# Designing a nanobody against a 2'-5' RNA ligase family protein

How can a binder fit a surface where positive charges lie among oily and aromatic side chains? Covering the oily groups can help, but burying a charge without a partner is costly. This site on a 2'-5' RNA ligase family protein from Cytophagales poses that problem for a nanobody, a single antibody domain with three binding loops, CDR1 to CDR3. Every structure and outcome here is computed rather than measured.

Target sequence: MPEKKEDKRKLYFIGIVPPSPVFEEALKIKQYVYAQYGSKGALKSPPHITLHMPFKWDELKEEKLVDLLNEFVSECPIKPFALRLKSFDCFEPRVIFIAVEKSESLLVLQQELNRFCKTNLNLFNATYKEHAYHPHLTVAFRDLKKPDFYKAWSEFKDKPFEGNFLVNEFVLLKHNGQVWEKFISFPLK

Starting nanobody: QVQLVESGGGLVRPGGSLRLSCAASGSDEGFDAMGWYRQAPGKQRELVARIYIDGPINYADSVKGRFTISRDNAKNAVYLQMNSLKPEDTAVYYCNAADYDIGLKEYWGQGTQVTVSS

Modelled complex:
Amino acid sequence: MPEKKEDKRKLYFIGIVPPSPVFEEALKIKQYVYAQYGSKGALKSPPHITLHMPFKWDELKEEKLVDLLNEFVSECPIKPFALRLKSFDCFEPRVIFIAVEKSESLLVLQQELNRFCKTNLNLFNATYKEHAYHPHLTVAFRDLKKPDFYKAWSEFKDKPFEGNFLVNEFVLLKHNGQVWEKFISFPLK
Amino acid sequence: QVQLVESGGGLVRPGGSLRLSCAASGSDEGFDAMGWYRQAPGKQRELVARIYIDGPINYADSVKGRFTISRDNAKNAVYLQMNSLKPEDTAVYYCNAADYDIGLKEYWGQGTQVTVSS
């Protein structure tokens, strides 16, 4: 039986938030999808590429979470790297996203971060097998109705998109009860 | 009102296979995650496998290579193919679906018994 006590832990996830102008370009697409197709869910977070799936953490121990992530980045061999976003793809029939060009640095960062989180933070929802990680920037989310998904996908499947930026940090995001917000950045060395 | 309906449990000999299925009703939206937990007598409920709507998968170390999770996003359904079953896999298996919007909101099935015995 699940515990019946109210769970007072907060929700966090870890991701890459692209800088300007890619940030604004991606945000406009998320806004367009809501206006045209009704998917509001992608607007509950800033444009991002997930590194570690959402997890609960005791807010009273938030400083420990931050300290451990600082330890991770201080030992991380991954230096700032370029990342290219191109075209759209989907997880049929619920999600449309901007695709991320393959990057060895991104793959290693994701794997090492998730391994660290499982081992040192006891986050058992960490995903660190390389073949399971498909980096993407979601623009239409799971609240998209199936008929509207197919209308949207027919527009997006051949629509061009291109964005390039330097990944020089990752971000801990925190849910404020309504939306996800950038909370703390962790610069790559 | 979301309801999770499980099927596919049963009795099987060691080395055998079973396929568990779970379908959600009462929502026309997707769930962020769907998955399977299990609870053996006298033990805590534990994650077996979880699959996120955007593809990532978690497996318990004890089932990696033997169990395969998949989902049908259109049907809000999740499946667990269990191969090379061992007596240690004997448990009640529970379907789970989760949303991460405002606090973790979870939904649970009633459970289906899986028994691996010679």
């Amino acid at each position: 039986m699940p515990e019946k006590k109210e769970d007072k832990r907060k929700l966090y996830f870890i991701g890459i938030v692209p800088p300007s102008p890619v940030f604004e370009e991606a945000l406009k697409i998320k806004q367009y999808v809501y206006a045209q197709y009704g998917s509001k869910g992608a607007l509950k977070s800033p444009p991002h590429i997930t590194l570690h799936m959402p997890f609960k953490w005791d807010e009273l121990k938030e400083e420990k979470l931050v300290d451990l992530l600082n330890e991770f980045v201080s030992e991380c061999p991954i230096k700032p790297f370029a990342l290219r976003l191109k075209s759209f793809d989907c997880f049929e029939p619920r999600v449309i996203f901007i695709a991320v060009e393959k990057s060895e640095s991104l793959l290693v960062l994701q794997q090492e971060l998730n391994r660290f989180c499982k081992t040192n933070l006891n986050l058992f929802n960490a995903t660190y097998k390389e073949h399971a990680y498909h980096p993407h920037l979601t623009v239409a989310f799971r609240d998209l109705k199936k008929p509207d998904f197919y209308k949207a996908w027919s527009e997006f499947k051949d629509k061009p998109f291109e964005g390039n930026f330097l990944v020089n940090e990752f971000v801990l995001l925190k849910h404020n009860g309504q939306v996800w917000e950038k909370f703390i950045s962790f610069p790559l060395k | 009102q979301v309801q999770l309906v499980e099927s596919g449990g049963g009795l099987v000999r060691p080395g055998g296979s079973l396929r568990l299925s779970c379908a959600a009703s009462g929502s026309d939206e997707g769930f962020d995650a769907m998955g399977w937990y299990r609870q053996a007598p006298g033990k805590q409920r534990e994650l077996v496998a979880r699959i996120y709507i955007d593809g990532p998968i978690n497996y318990a170390d004890s089932v990696k290579g033997r169990f395969t999770i998949s989902r049908d996003n259109a049907k809000n359904a999740v499946y667990l193919q269990m191969n090379s079953l061992k007596p240690e896999d004997t448990a009640v298996y529970y379907c789970n679906a989760a949303d991460y919007d405002i606090g973790l909101k979870e939904y649970w099935g009633q459970g289906t018994q899986v028994t691996v015995s010679s």

Numbering runs sequentially along each chain rather than following an antibody scheme. Mutations are always in the binder, and each candidate is made from the best design so far and compared with it.

## The CDR2 and CDR1 loops

Does Y52D weaken or strengthen predicted binding to the target? It is predicted to weaken it greatly. In CDR2, the tyrosine rests against target M53 and hydrogen-bonds to target N125, whereas the aspartate candidate has no reliable docked structure. A short, charged side chain is probably a poor replacement for a ring beside methionine. Y52 stays.

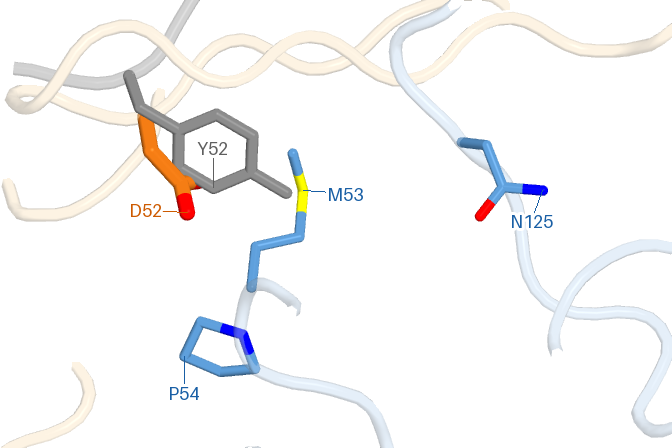
Y52D near target M53, P54 and N125, with the old side chain gray, the new one orange and target residues blue. The close-ups each come from a single predicted structure, whose polar contacts are dashed; a bond that most other predictions lack is treated as absent in the text.

Is the D54E candidate predicted to bind less well than the best design so far? No, better binding is predicted. In CDR2, the aspartate touches target F91 and H136 and hydrogen-bonds to the histidine. Glutamate lacks that bond in this model but touches both residues and also target F141, which binder D32 and I53 now meet too. The extra methylene seems to improve reach into this aromatic patch. D54E is carried forward.

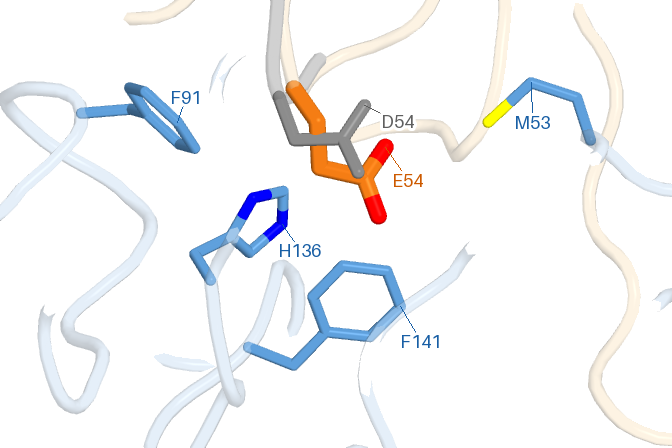
D54E with target M53, F91, H136 and F141.

Does predicted binding rise after D28W and G30Y together, both in CDR1? No, predicted binding falls steeply. D28 forms a salt bridge with target K145 and a backbone hydrogen bond to target R94, while tryptophan finds no lasting partner. Y30 lies against target R94 and R142 but loses glycine's backbone-to-backbone bond with R142, and the nanobody shifts. Lost charge pairing or added bulk could be responsible. Neither mutation is kept.

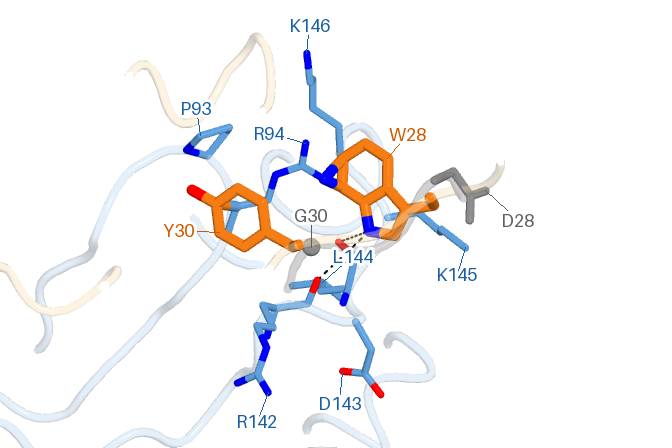
D28W and G30Y near target R94, R142 and K145.

Do G30K and E54W together weaken or strengthen modelled binding? The prediction is a severe weakening. The backbone bonds from G30 to target R142 and the fit of E54 against target F91, H136 and F141 give way to an uncertain placement of the whole binder. Lysine may repel the arginine, or tryptophan may crowd the aromatic patch. Both are discarded.

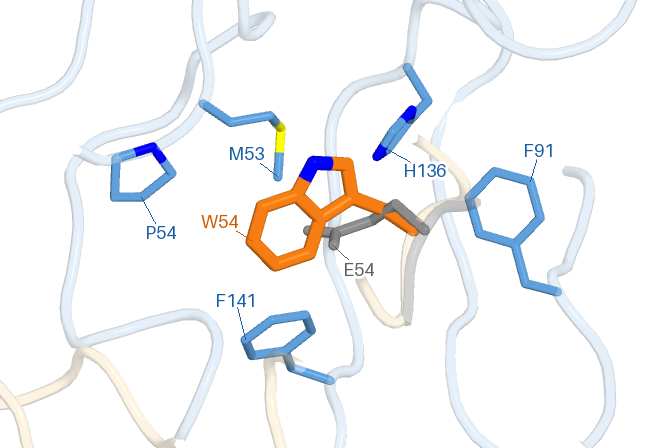
E54W near target F91, H136 and F141, with the candidate laid onto the earlier design's pose.

## The CDR3 flank and the contacts around CDR2

Is the L104K candidate expected to bind less well than the best design so far? Yes, weaker binding is expected. This CDR3 leucine sits against target L11 and K56, but lysine holds no consistent contact, and binder D32 loses its salt bridge with target R142. A positive charge probably suits neither the oily neighbor nor the positive one. L104 remains.

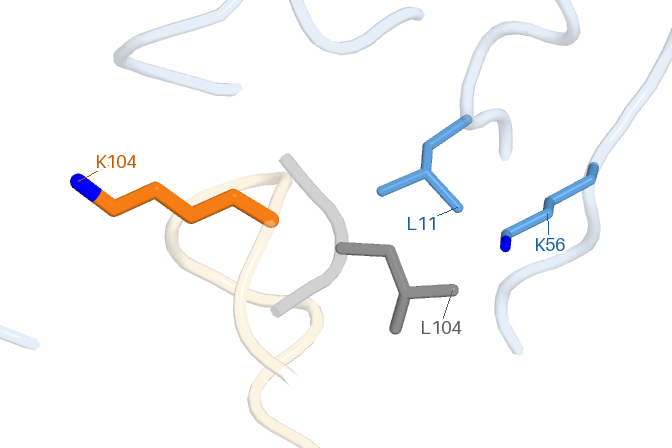
L104K beside target L11 and K56.

Does computed binding rise after P56T? No, it falls in the prediction. The CDR2 proline touches target M53 and Y128, while threonine keeps only M53, and binder D32 and I53 lose touch with target F141. Proline's ring likely supplies both a nonpolar surface and a constraint on the loop. The proline is retained.

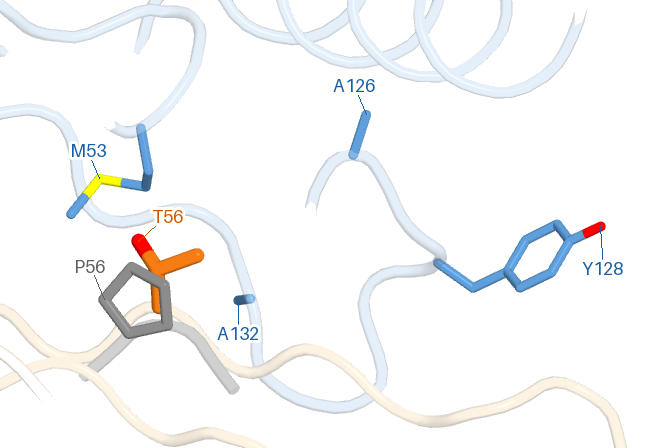
P56T with target M53, A126, Y128 and A132.

Does the CDR2 pair Y52V and I53P weaken or strengthen predicted binding? Modelled binding weakens sharply. Y52 covers target M53, and I53 nestles among target R94, V95, F141 and R142, but no dependable complex emerges with the replacements. Valine has less reach than tyrosine and proline restricts the backbone, so either could disturb the fit. The pair is dropped.

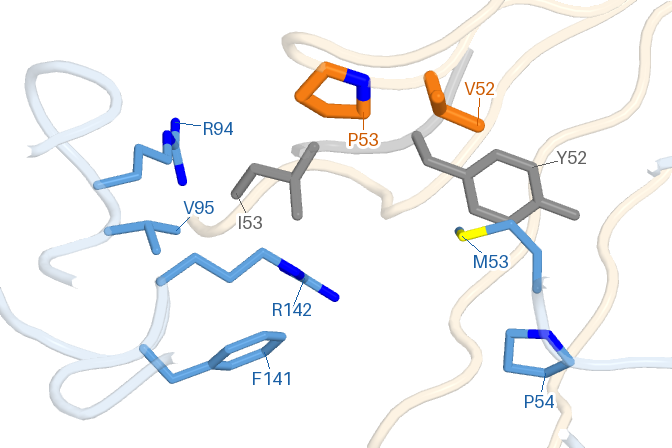
Y52V and I53P near target M53, R94, V95, F141 and R142.

Is weaker binding predicted for F31Y combined with G55R? No, better binding is predicted. In CDR1, residue 31 only grazes target R142 with either ring. In CDR2, G55 has no regular partner, whereas arginine lies against target F91, and the adjacent binder E54 gains hydrogen bonds to target H136 and T138. Arginine's long chain and flat, charged end suit an aromatic neighbor, though this candidate cannot divide the credit between the mutations. Both are carried forward.

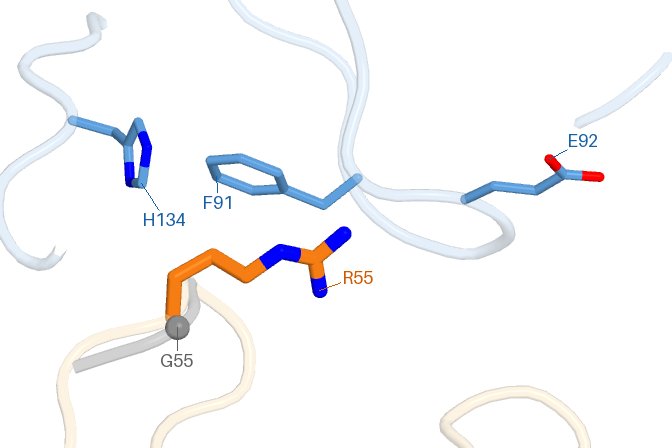
G55R near target F91, E92 and H134.

Does modelled binding rise after E29F and N58I? No, a large fall is predicted. E29 in CDR1 forms a salt bridge with target R142, while N58 in CDR2 touches target F124 and hydrogen-bonds to the backbone of target N125. The candidate cannot be placed on the target with confidence. Neither oily replacement can make those polar interactions, and either loss might matter. E29 and N58 stay.

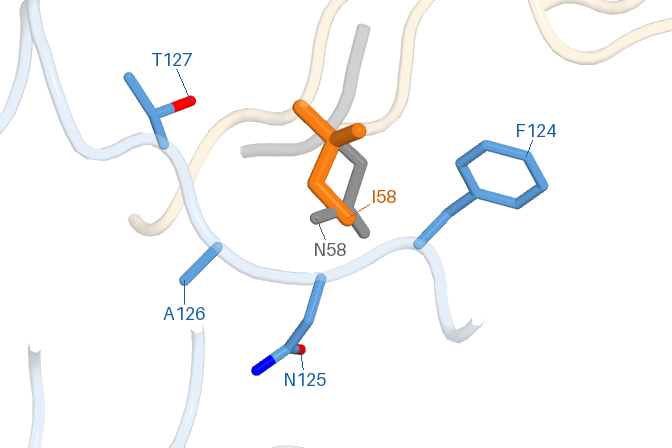
N58I beside target F124, N125, A126 and T127.

## The CDR3 tip and the heart of CDR2

Does G103A weaken or strengthen computed binding? It weakens predicted binding by a wide margin. The CDR3 glycine brushes target L11, H175 and G177, while alanine brushes only H175, and binder D32 loses its salt bridge with target R142. These faint local contacts hardly explain so large an effect, but the loop may need a backbone shape that glycine adopts easily. G103 is kept.

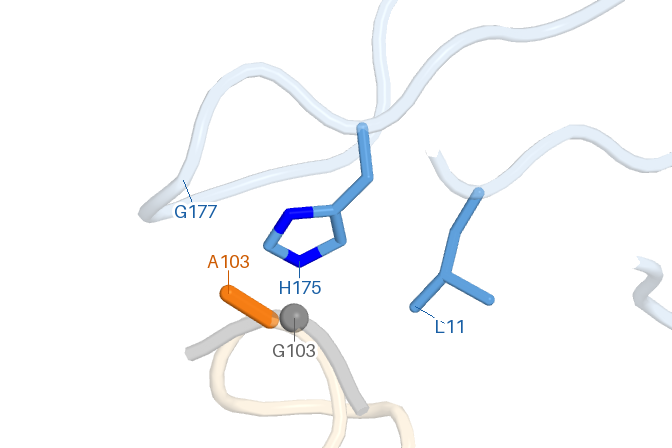
G103A with target L11, H175 and G177.

Is the Y52S candidate expected to bind less well than the best design so far? Yes, much weaker binding is expected. Serine scarcely reaches target M53, which tyrosine covers, and new hydrogen bonds from binder R50 and N58 to the target backbone do not compensate. Together with the aspartate result, this suggests that the position needs a large packing surface. The tyrosine stays.

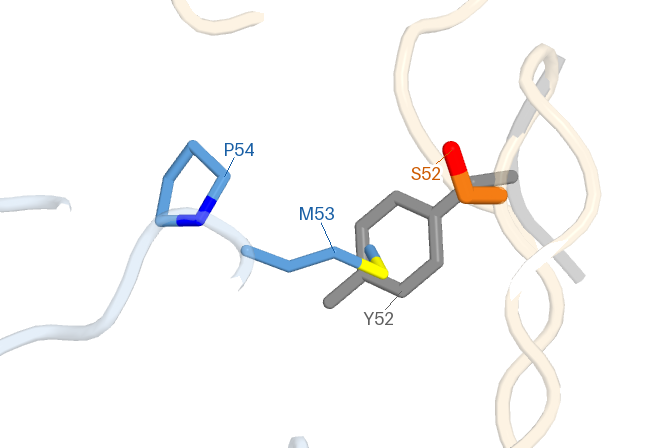
Y52S beside target M53 and P54.

Does predicted binding rise after I53K and E54Y? No, computed binding drops heavily, with no trustworthy docked arrangement. Lysine puts a positive charge where isoleucine fits among target R94, V95, F141 and R142. Tyrosine replaces the carboxylate that hydrogen-bonds to target H136 and T138. Both are plausible costs that cannot be separated here, and neither mutation is adopted.

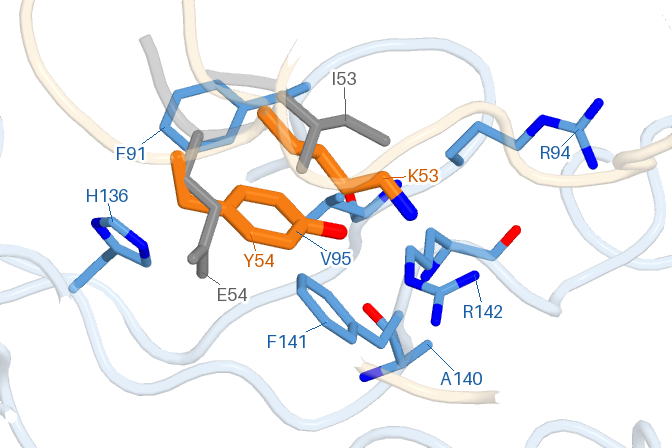
I53K and E54Y near target R94, V95, H136, F141 and R142, with the candidate laid onto the earlier design's pose.

Does D101Q weaken or strengthen modelled binding? It is predicted to weaken it substantially. The CDR3 aspartate forms a salt bridge with target R142. Glutamine still touches that arginine, and its backbone hydrogen-bonds to target H175, but it is neutral. The negative charge appears to matter more than contact alone, and D101 remains.

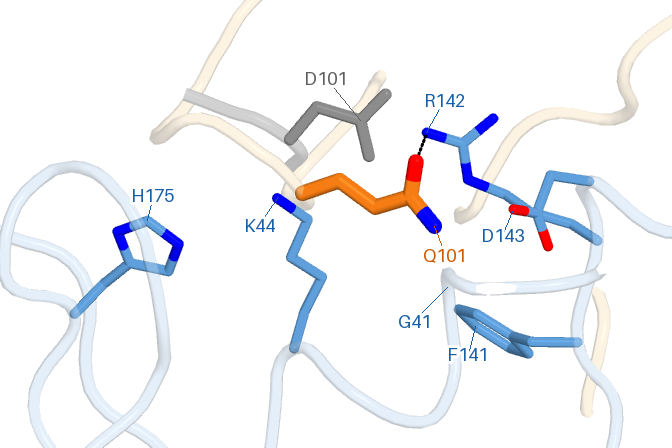
D101Q near target F141, R142, D143 and H175.

Is the L104F candidate predicted to bind less well than the best design so far? Yes, far weaker binding is predicted. Phenylalanine meets target L11 and K56 just as leucine does, although binder Y100 loses contact with target W180. The local contacts leave the size of the loss unexplained. Since lysine also fares worse, leucine's shape may count as well as its oiliness. Leucine is retained.

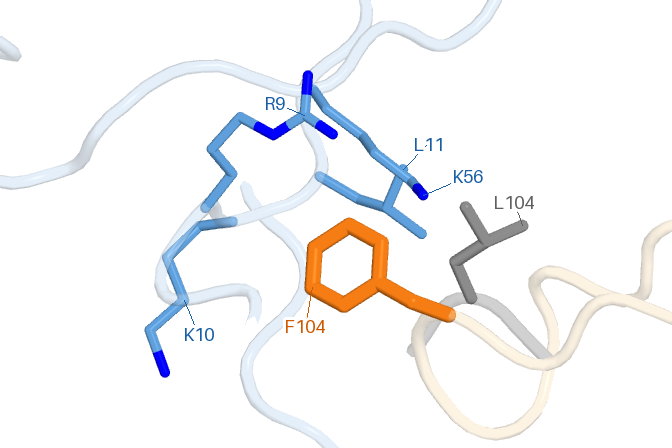
L104F with target R9, K10, L11 and K56.

## Around the target's arginine and aromatic patch

Does computed binding rise after Y31Q? Yes, predicted binding rises. Both side chains make only glancing contact with target R142. Elsewhere, binder E54 gains contact with target V95 and binder D101 with target F141, while binder D32 loses its salt bridge with R142. The contacts at position 31 do not explain the gain, which may come from the loops settling differently. Y31Q is carried forward.

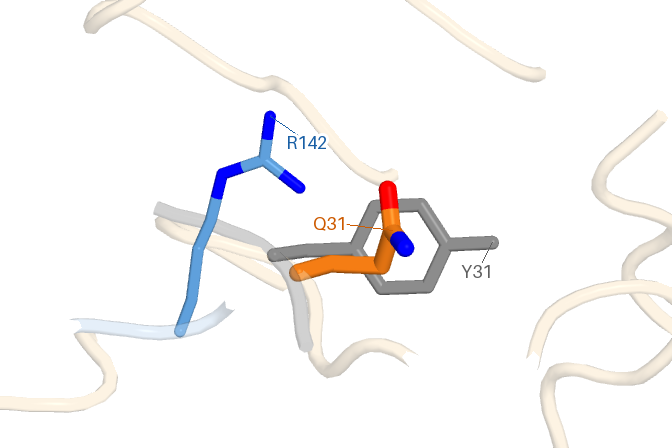
Y31Q beside target R142.

Does R55V weaken or strengthen modelled binding? It weakens it in the prediction. Both residues touch target F91, and no other contacts change, so the cause is unclear. Arginine's length or charge may offer the aromatic ring something that valine cannot. R55 stays.

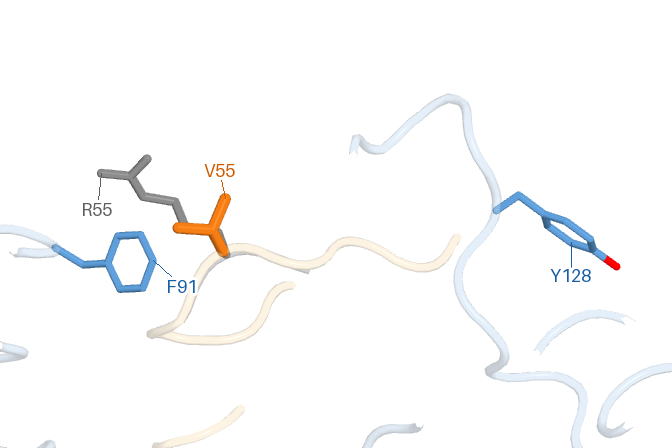
R55V near target F91 and Y128.

Is the candidate with D101A and G103V expected to bind less well than the best design so far? Yes, a large loss is expected. Alanine keeps contact with target F141 but loses the salt bridge with target R142, and both positions lose their backbone hydrogen bonds to target H175. New contacts from binder I102 to target G41 and F141 do not make up for this. The result agrees with the single mutations at each position, and both changes are set aside.

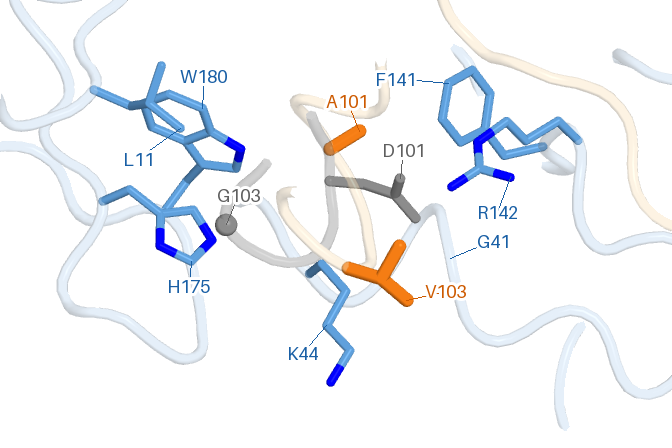
D101A and G103V near target L11, F141, R142 and H175.

## The whole interface

The best design overall carries F31Q (by way of tyrosine), D54E and G55R. It is predicted to bind far better than the starting nanobody, and its interface is modelled with confidence.

Final nanobody: QVQLVESGGGLVRPGGSLRLSCAASGSDEGQDAMGWYRQAPGKQRELVARIYIERPINYADSVKGRFTISRDNAKNAVYLQMNSLKPEDTAVYYCNAADYDIGLKEYWGQGTQVTVSS

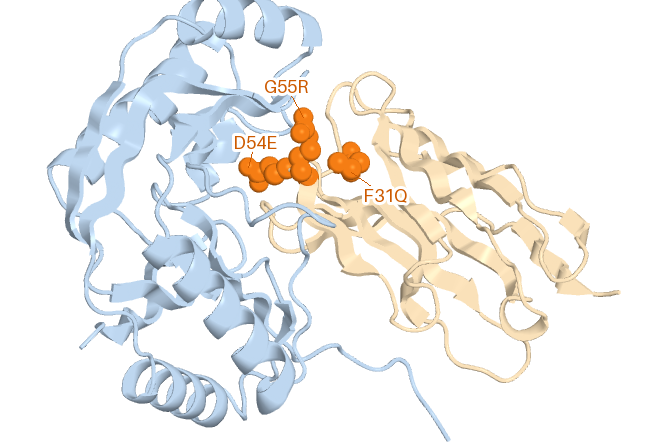
The final complex, with the target pale blue, the binder pale orange and the side chains that differ from the start as orange spheres.

The predictions favor a binder that surrounds target R142 with negative charge. Binder E29, D99 and D101 form salt bridges with it, with the clearest evidence for D101, while the backbone of G30 adds hydrogen bonds. Nearby, binder D28 pairs with target K145.

In CDR2, they favor a large ring at 52 and proline at 56 against target M53, with a nonpolar residue at 53 beside target V95 and F141. Glutamate at 54 spans the aromatic patch and bonds to target H136 and T138, arginine at 55 lies against target F91, and asparagine at 58 bonds to the target backbone. The support for D28, E29, G30, I53 and N58 comes only from contacts and paired mutations, so it is less certain.

Elsewhere, the predictions favor glutamine over tyrosine at 31, glycine at 103 beside target H175, and leucine at 104 against target L11 and K56. They argue against shrinking residue 52, neutralizing residue 101, adding a side chain at 103, or placing lysine or phenylalanine at 104.